# A nanobody against a YdhG-like protein, swap by swap

The target was a YdhG-like domain-containing protein from Microbacteriaceae.

Target sequence: MPQKPVSVDEALDRRAHPLRDQIDLLRKHTLAVDARIVEEWKWNAPSFRLGTDYLYTFMLRPDDHLHLVVHHPSAPDIESEILEGDYPDGRRMIFVRSADELAEKLPELTRVLHALVARSR

Starting nanobody, numbered sequentially along the chain: EVQLVESGGGLVQPGGSLTLSCAASGFTFTSAIMAWYRQAPGKKRELVAGITSASIIYYMDSVKGRFTISRDNAKNSVYLQMNSLRAEDTAVYYCAAFEIGPEPVRHYWGQGTLVTVSS

All structures and binding outcomes here were predicted by computation, and none was measured.

## Step 1: P102A

The first swap, P102A, replaced a proline in the binder's CDR3 loop that only grazed target R111. Once it was introduced, the nanobody became a much weaker binder in the prediction. The variant could not be placed reliably on the target, and the starting design remained the baseline. Proline restricts the backbone, so its contribution may have been to hold the loop in shape.

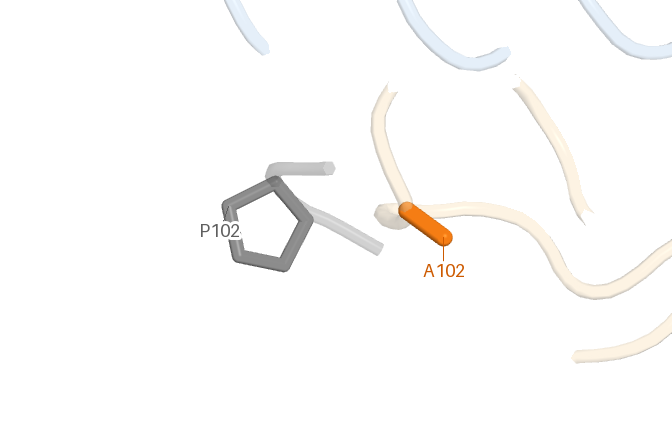
P102A overlaid on the baseline pose, with the old side chain gray and the new one orange; target residues, blue in close-ups, are too distant to appear here. These views use one predicted model apiece and draw its polar contacts as dashes; the text goes by what most predictions agree on, which may be fewer bonds.

## Step 2: Y58F+F98I

Binder Y58, in CDR2, rested against target L25, A103 and L106, while F98, in CDR3, lay on target P107. Predicted binding strength for Y58F+F98I was far lower than for the baseline. No dependable complex emerged. Losing the tyrosine hydroxyl or introducing a branched side chain at 98 could each have been responsible.

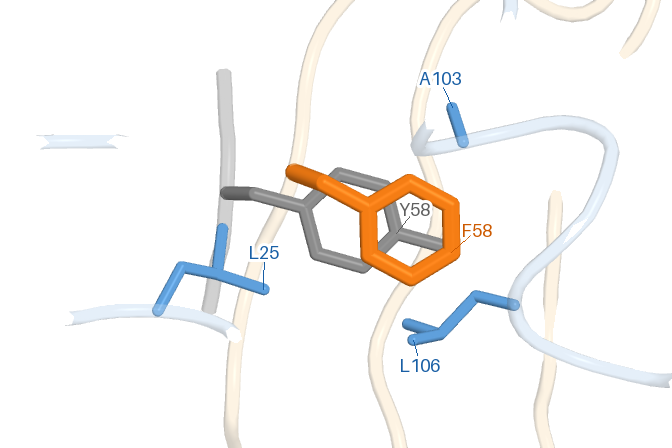
Y58F with target L25, A103 and L106.

## Step 3: Y58L+F98Y

Y58L+F98Y removed the binder's ring facing target L25, A103 and L106 and added a hydroxyl to its ring on target P107. Taken together, the swaps were predicted to disfavor binding. Y98 still met P107, and L58 kept L25 and A103 but lost L106. Leucine was probably too short to cover the whole hydrophobic patch, although a cost from Y98 could not be excluded.

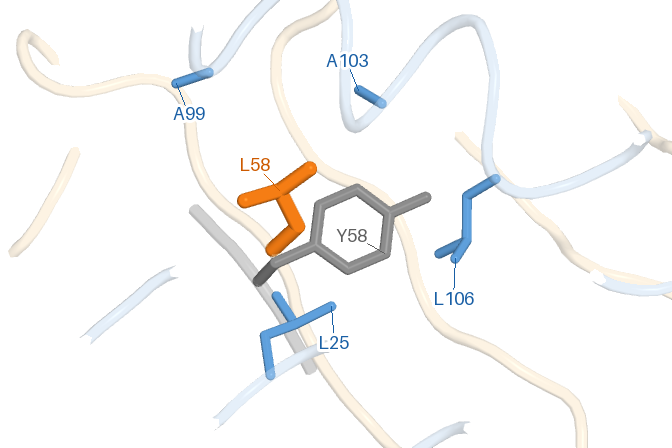
Y58L with target L25, A99, A103 and L106.

## Step 4: Y58V+F98L

Y58V+F98L put aliphatic side chains in place of the same binder rings, one on the target's L25 patch and one on its P107. Relative to the baseline, the pair was computed to be highly detrimental to binding. The model found no convincing arrangement of the two proteins. Valine's short reach was a plausible cause, but its effect was not separated from that of L98.

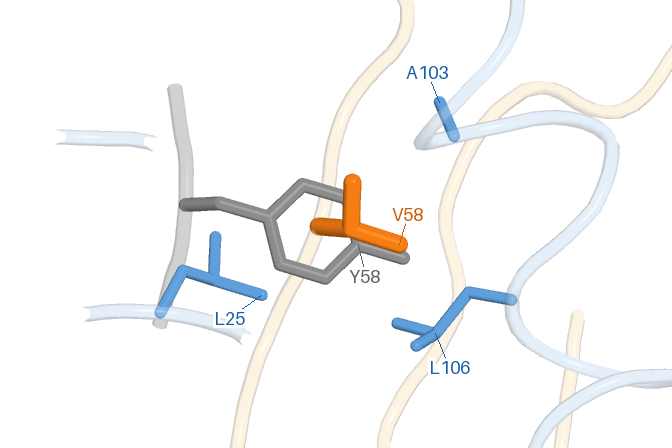
Y58V beside target L25, A103 and L106.

## Step 5: I57Y+I100L

Binder I57, in CDR2, brushed target L25, and I100, in CDR3, sat against target P107 and T110. With I57Y+I100L in place, the binder was predicted to underperform the baseline by a wide margin. Its position on the target became uncertain. Tyrosine may have been too bulky at 57, or leucine, which branches differently from isoleucine, may have fitted the target helix less well.

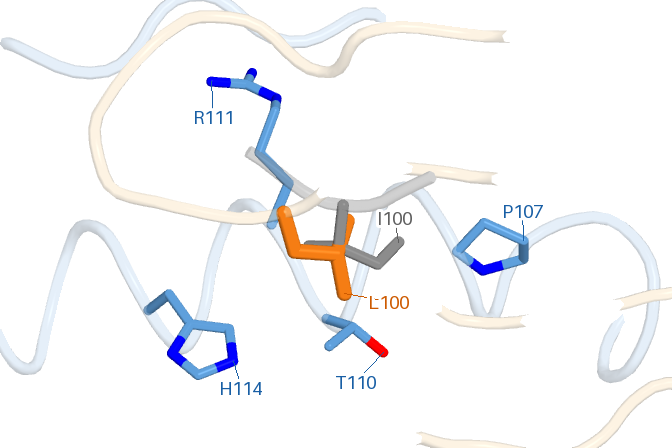
I100L with target P107, T110, R111 and H114.

## Step 6: I33Y+P102Q

In CDR1, binder I33 nestled against target L106 and P107, while P102 in CDR3 skimmed target R111. Once I33Y+P102Q was introduced, modelled binding became far weaker. There was no trustworthy pose to inspect. A large ring could have crowded the site at 33, and removing the proline again risked loosening CDR3.

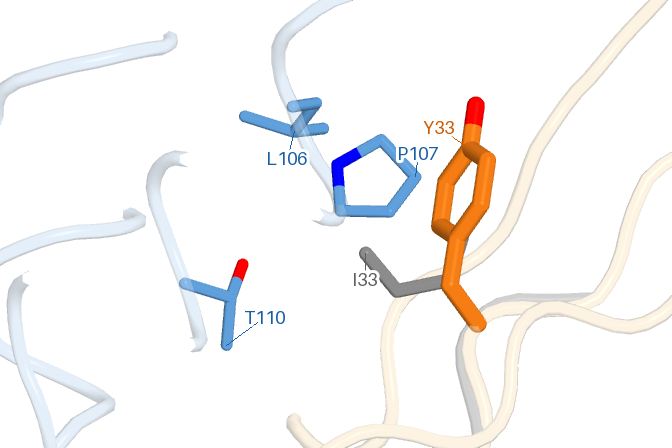
I33Y overlaid on the baseline pose, with target L106, P107 and T110.

## Step 7: I57L+Y58N

I57L+Y58N changed neighbors in CDR2: I57 at the fringe of target L25, and Y58 across target L25, A103 and L106. Computed binding strength fell far below the baseline's. The variant had no well-defined placement. A small, polar asparagine would be a poor partner for that nonpolar patch, though the swap at 57 may also have contributed.

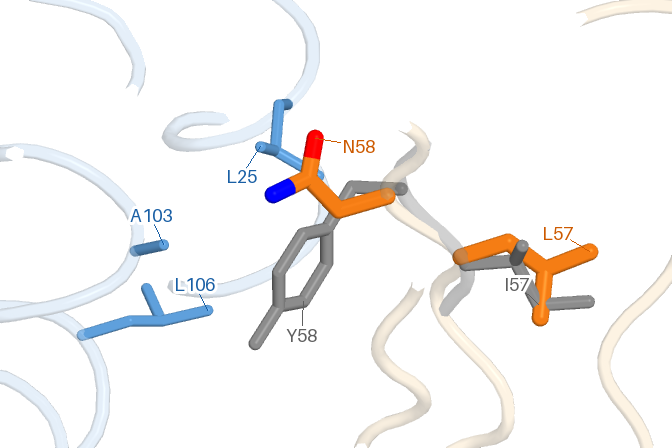
I57L+Y58N overlaid on the baseline pose, with target L25, A103 and L106.

## Step 8: I56E

Binder I56, in CDR2, leaned on target K28 and H29. Taken on its own, I56E was predicted to disfavor binding strongly, and it yielded no reliable complex. An acid beside a lysine can look attractive, but much of a lysine side chain is hydrocarbon. Isoleucine probably supplied nonpolar packing that glutamate could not replace.

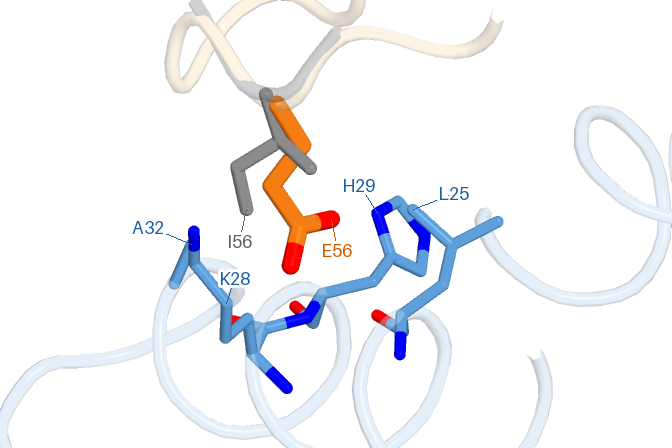
I56E overlaid on the baseline pose, with target L25, K28, H29 and A32.

## Step 9: A54G+R106K

Binder A54, in CDR2, lightly touched target A32, while binder R106, in CDR3, had no consistent contact with the target. A54G+R106K was expected to be very detrimental to binding relative to the baseline. The bound arrangement was unresolved, and the original contacts explained little. Either swap might have altered loop conformation, for instance through glycine's added flexibility.

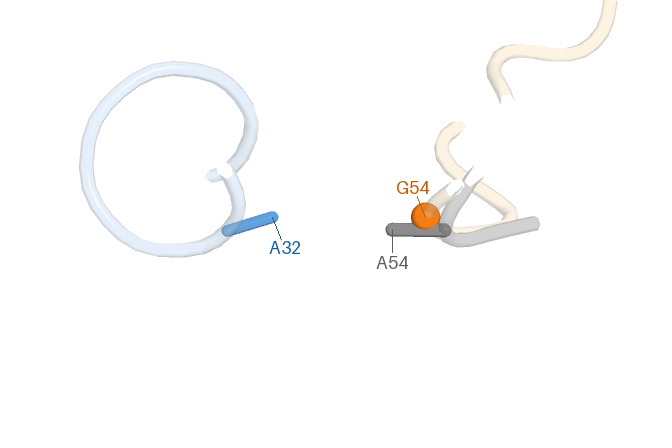
A54G overlaid on the baseline pose, with target A32.

## Step 10: G101S+H107K

Both swaps in G101S+H107K lay in CDR3, where G101 grazed target R111 and binder H107 had no steady partner on the target. With the pair in place, the binder was predicted to outbind the baseline by a large margin, and it became the new baseline.

S101 still only grazed R111, and K107 made no lasting target contact, so direct contacts did not explain the gain. Serine may have steadied the loop, or lysine may have changed its electrostatic surroundings.

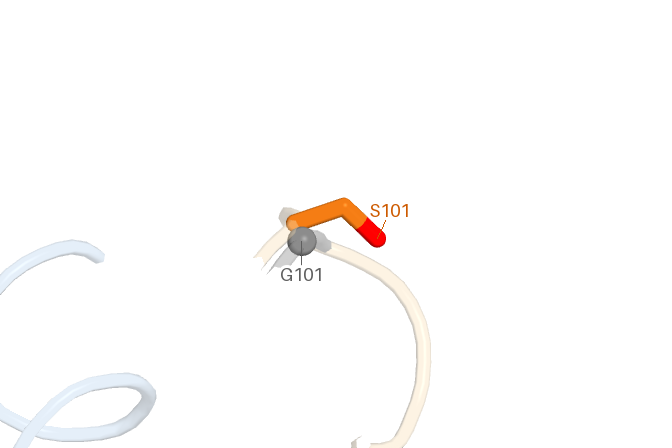
G101S, with no target residue near enough to be drawn.

## Step 11: I56D

I56D put aspartate in place of the CDR2 isoleucine that had started out against target K28 and H29. Once it was introduced, the nanobody became a far weaker binder in the model. No credible pose was found. As with glutamate, the likely cost was trading a hydrophobic surface for a charge that prefers to stay in water.

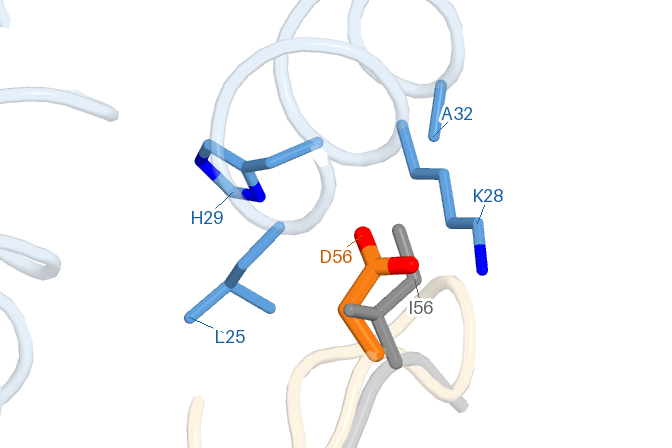
I56D overlaid on the baseline pose, with target L25, K28, H29 and A32.

## Step 12: I57A

I57A trimmed the CDR2 side chain that brushed target L25. Predicted binding strength was higher than for the baseline, and the swap was carried forward. A57 remained in marginal contact with L25, but nearby binder T52 now settled against target H29. Removing bulk may have let CDR2 sit more comfortably on the helix, with the benefit appearing at another residue.

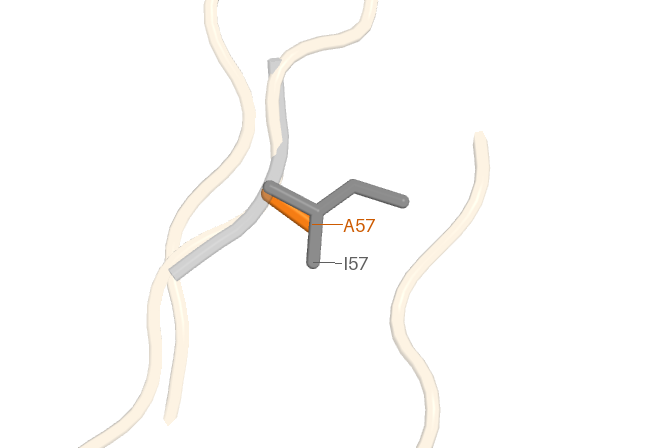
I57A, with no target residue close enough to appear.

## Step 13: S53M+F98D

Binder S53, in CDR2, made no sustained target contact, and F98, in CDR3, lay on target P107. Taken as a pair, S53M+F98D was predicted to favor binding, and both swaps joined the baseline.

M53 just reached target T110 and H114, while D98 kept the contact with P107. An aromatic ring was therefore apparently dispensable at 98 in this setting. Methionine's reach may have helped, but neither swap was tested alone.

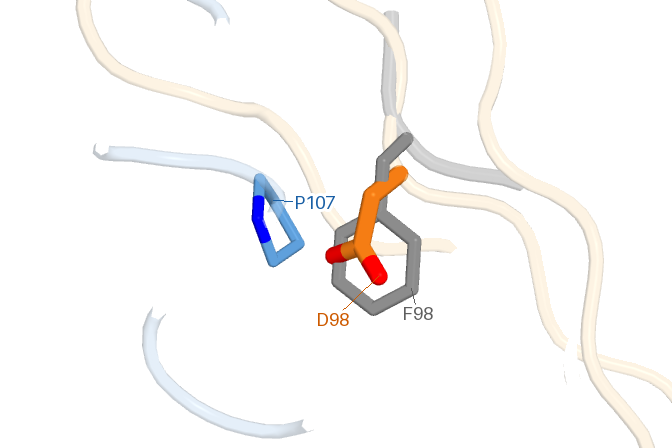
F98D with target P107.

## Step 14: Y58A

Y58A cut back the CDR2 tyrosine spanning target L25, A103 and L106 to a methyl group. Relative to the baseline, it was computed to be severely detrimental to binding. A58 only skimmed L25 and A103 and no longer reached L106. With no accompanying swap, this gave the clearest evidence that the patch favored a large side chain able to cover it.

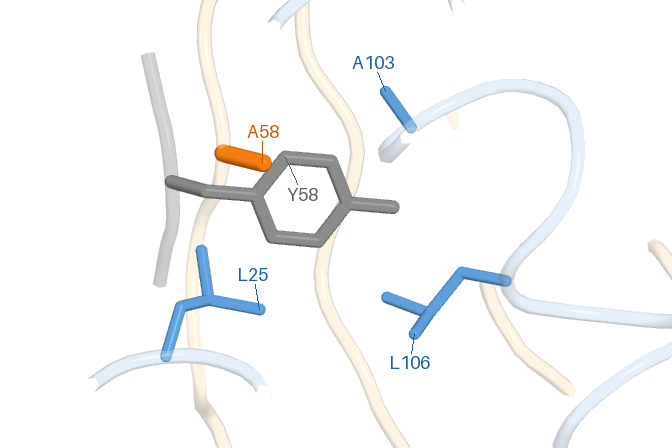
Y58A with target L25, A103 and L106.

## Step 15: I56E

I56E was tried again on the updated baseline, where the CDR2 isoleucine rested on target K28. With glutamate in place, the binder was predicted to fall far short of the baseline.

This time a pose was obtained. E56 still lay against K28, but a hydrogen bond that the baseline made between the backbone of binder P102 and target R111 was lost. A poor chemical match in CDR2 may have shifted the binder enough to disturb CDR3.

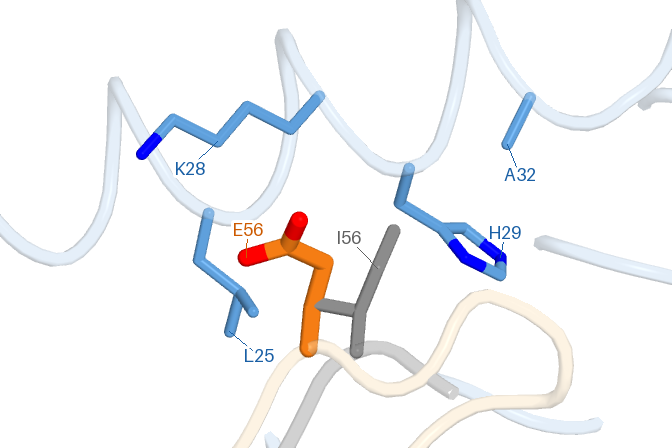
I56E with target L25, K28, H29 and A32.

## Step 16: I33V+E103T

Binder I33, in CDR1, contacted target L106 and P107, and binder E103, in CDR3, was at the edge of target R111. Once I33V+E103T was introduced, predicted binding became much weaker. The complex could not be modelled with confidence. Valine may have left a gap at 33, or losing the acid may have removed a loose attraction to R111.

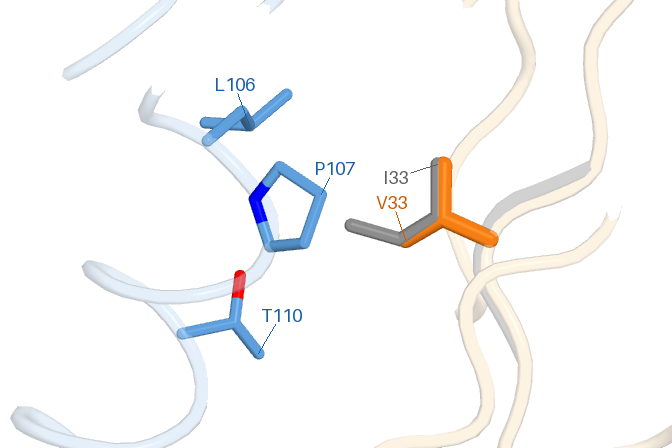
I33V overlaid on the baseline pose, with target L106, P107 and T110.

## Step 17: I33Y+D98E

I33Y+D98E enlarged two binder residues that met target P107, with I33 also touching target L106. Modelled binding strength was far lower than for the baseline. No reliable placement emerged. Crowding around P107 was a reasonable explanation and fitted the earlier result with Y33, though tyrosine was never tried there alone.

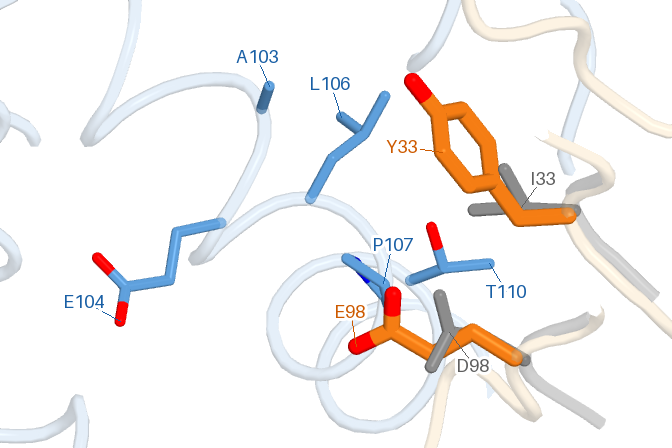
I33Y+D98E overlaid on the baseline pose, with target A103, E104, L106, P107 and T110.

## Step 18: I56V+E103P

I56V+E103P shortened the CDR2 residue on target K28 and replaced the CDR3 glutamate that brushed target R111. Taken together, the swaps were predicted to disfavor binding.

V56 lay against target L25 and K28, and binder P103 pressed on R111, but the hydrogen bond from the P102 backbone to R111 disappeared. A second consecutive proline may have reshaped the loop, or the change at 56 may have shifted the pose. The added packing apparently did not compensate.

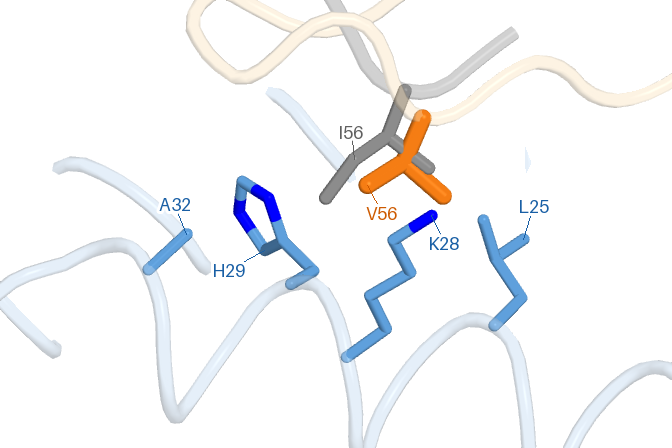
I56V with target L25, K28, H29 and A32.

## Step 19: M53I

M53I replaced the CDR2 methionine that lightly touched target T110 and H114. Relative to the baseline, the swap was expected to be detrimental to binding. I53 made no persistent contact with the target. Isoleucine is also hydrophobic, so the difference probably lay in methionine's longer, more flexible chain.

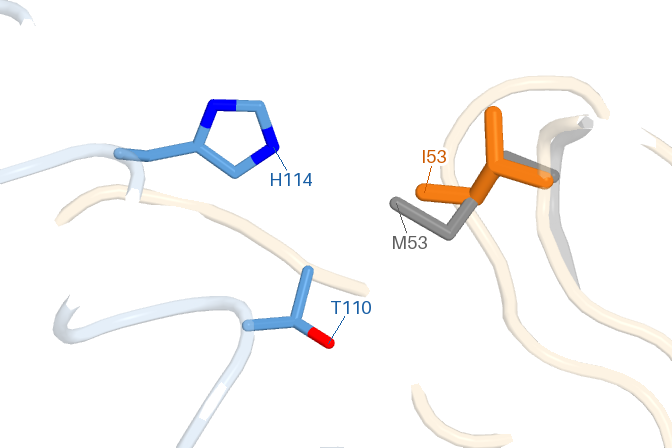
M53I with target T110 and H114.

## The best design and what the target wants

The best design was the baseline set in step 13, carrying S53M+I57A+F98D+G101S+H107K. It was predicted to bind far better than the starting nanobody, with a confidently modelled interface.

Final sequence: EVQLVESGGGLVQPGGSLTLSCAASGFTFTSAIMAWYRQAPGKKRELVAGITMASIAYYMDSVKGRFTISRDNAKNSVYLQMNSLRAEDTAVYYCAADEISPEPVRKYWGQGTLVTVSS

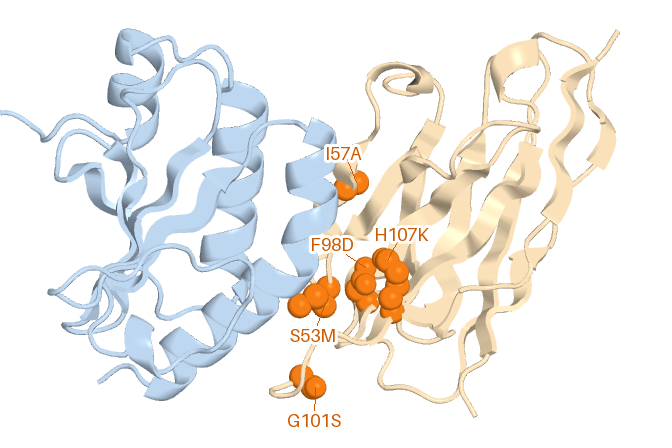
The whole final complex, with the target pale blue, the binder pale orange and the side chains that differ from the start as orange spheres.

The predictions favored close, largely nonpolar packing against the target's helices. In CDR2, that meant a large aromatic residue, Y58, across target L25, A103 and L106, a hydrophobic I56 on target K28, and T52 against target H29. A small alanine at binder position 57 and a long, flexible methionine at 53 appeared to support this arrangement.

Target P107 was surrounded by binder I33, D98, I100 and V105. The branched hydrophobic residues also reached its neighbors: I33 met L106, I100 met T110 and R111, and V105 met R111. Binder P102 added a backbone hydrogen bond to R111. The preferences at 33, 98 and 100 were less certain because those positions changed only in pairs, and T52 and V105 were never varied. Binder S101 and K107 were favored together, for reasons the contacts did not reveal.

The predictions argued most clearly against an acid at binder position 56, a small side chain at 58, a shorter, branched one at 53, and loss of the proline at 102. They favored keeping the hydrophobic contacts and the CDR3 hydrogen bond intact while adjusting the residues around them.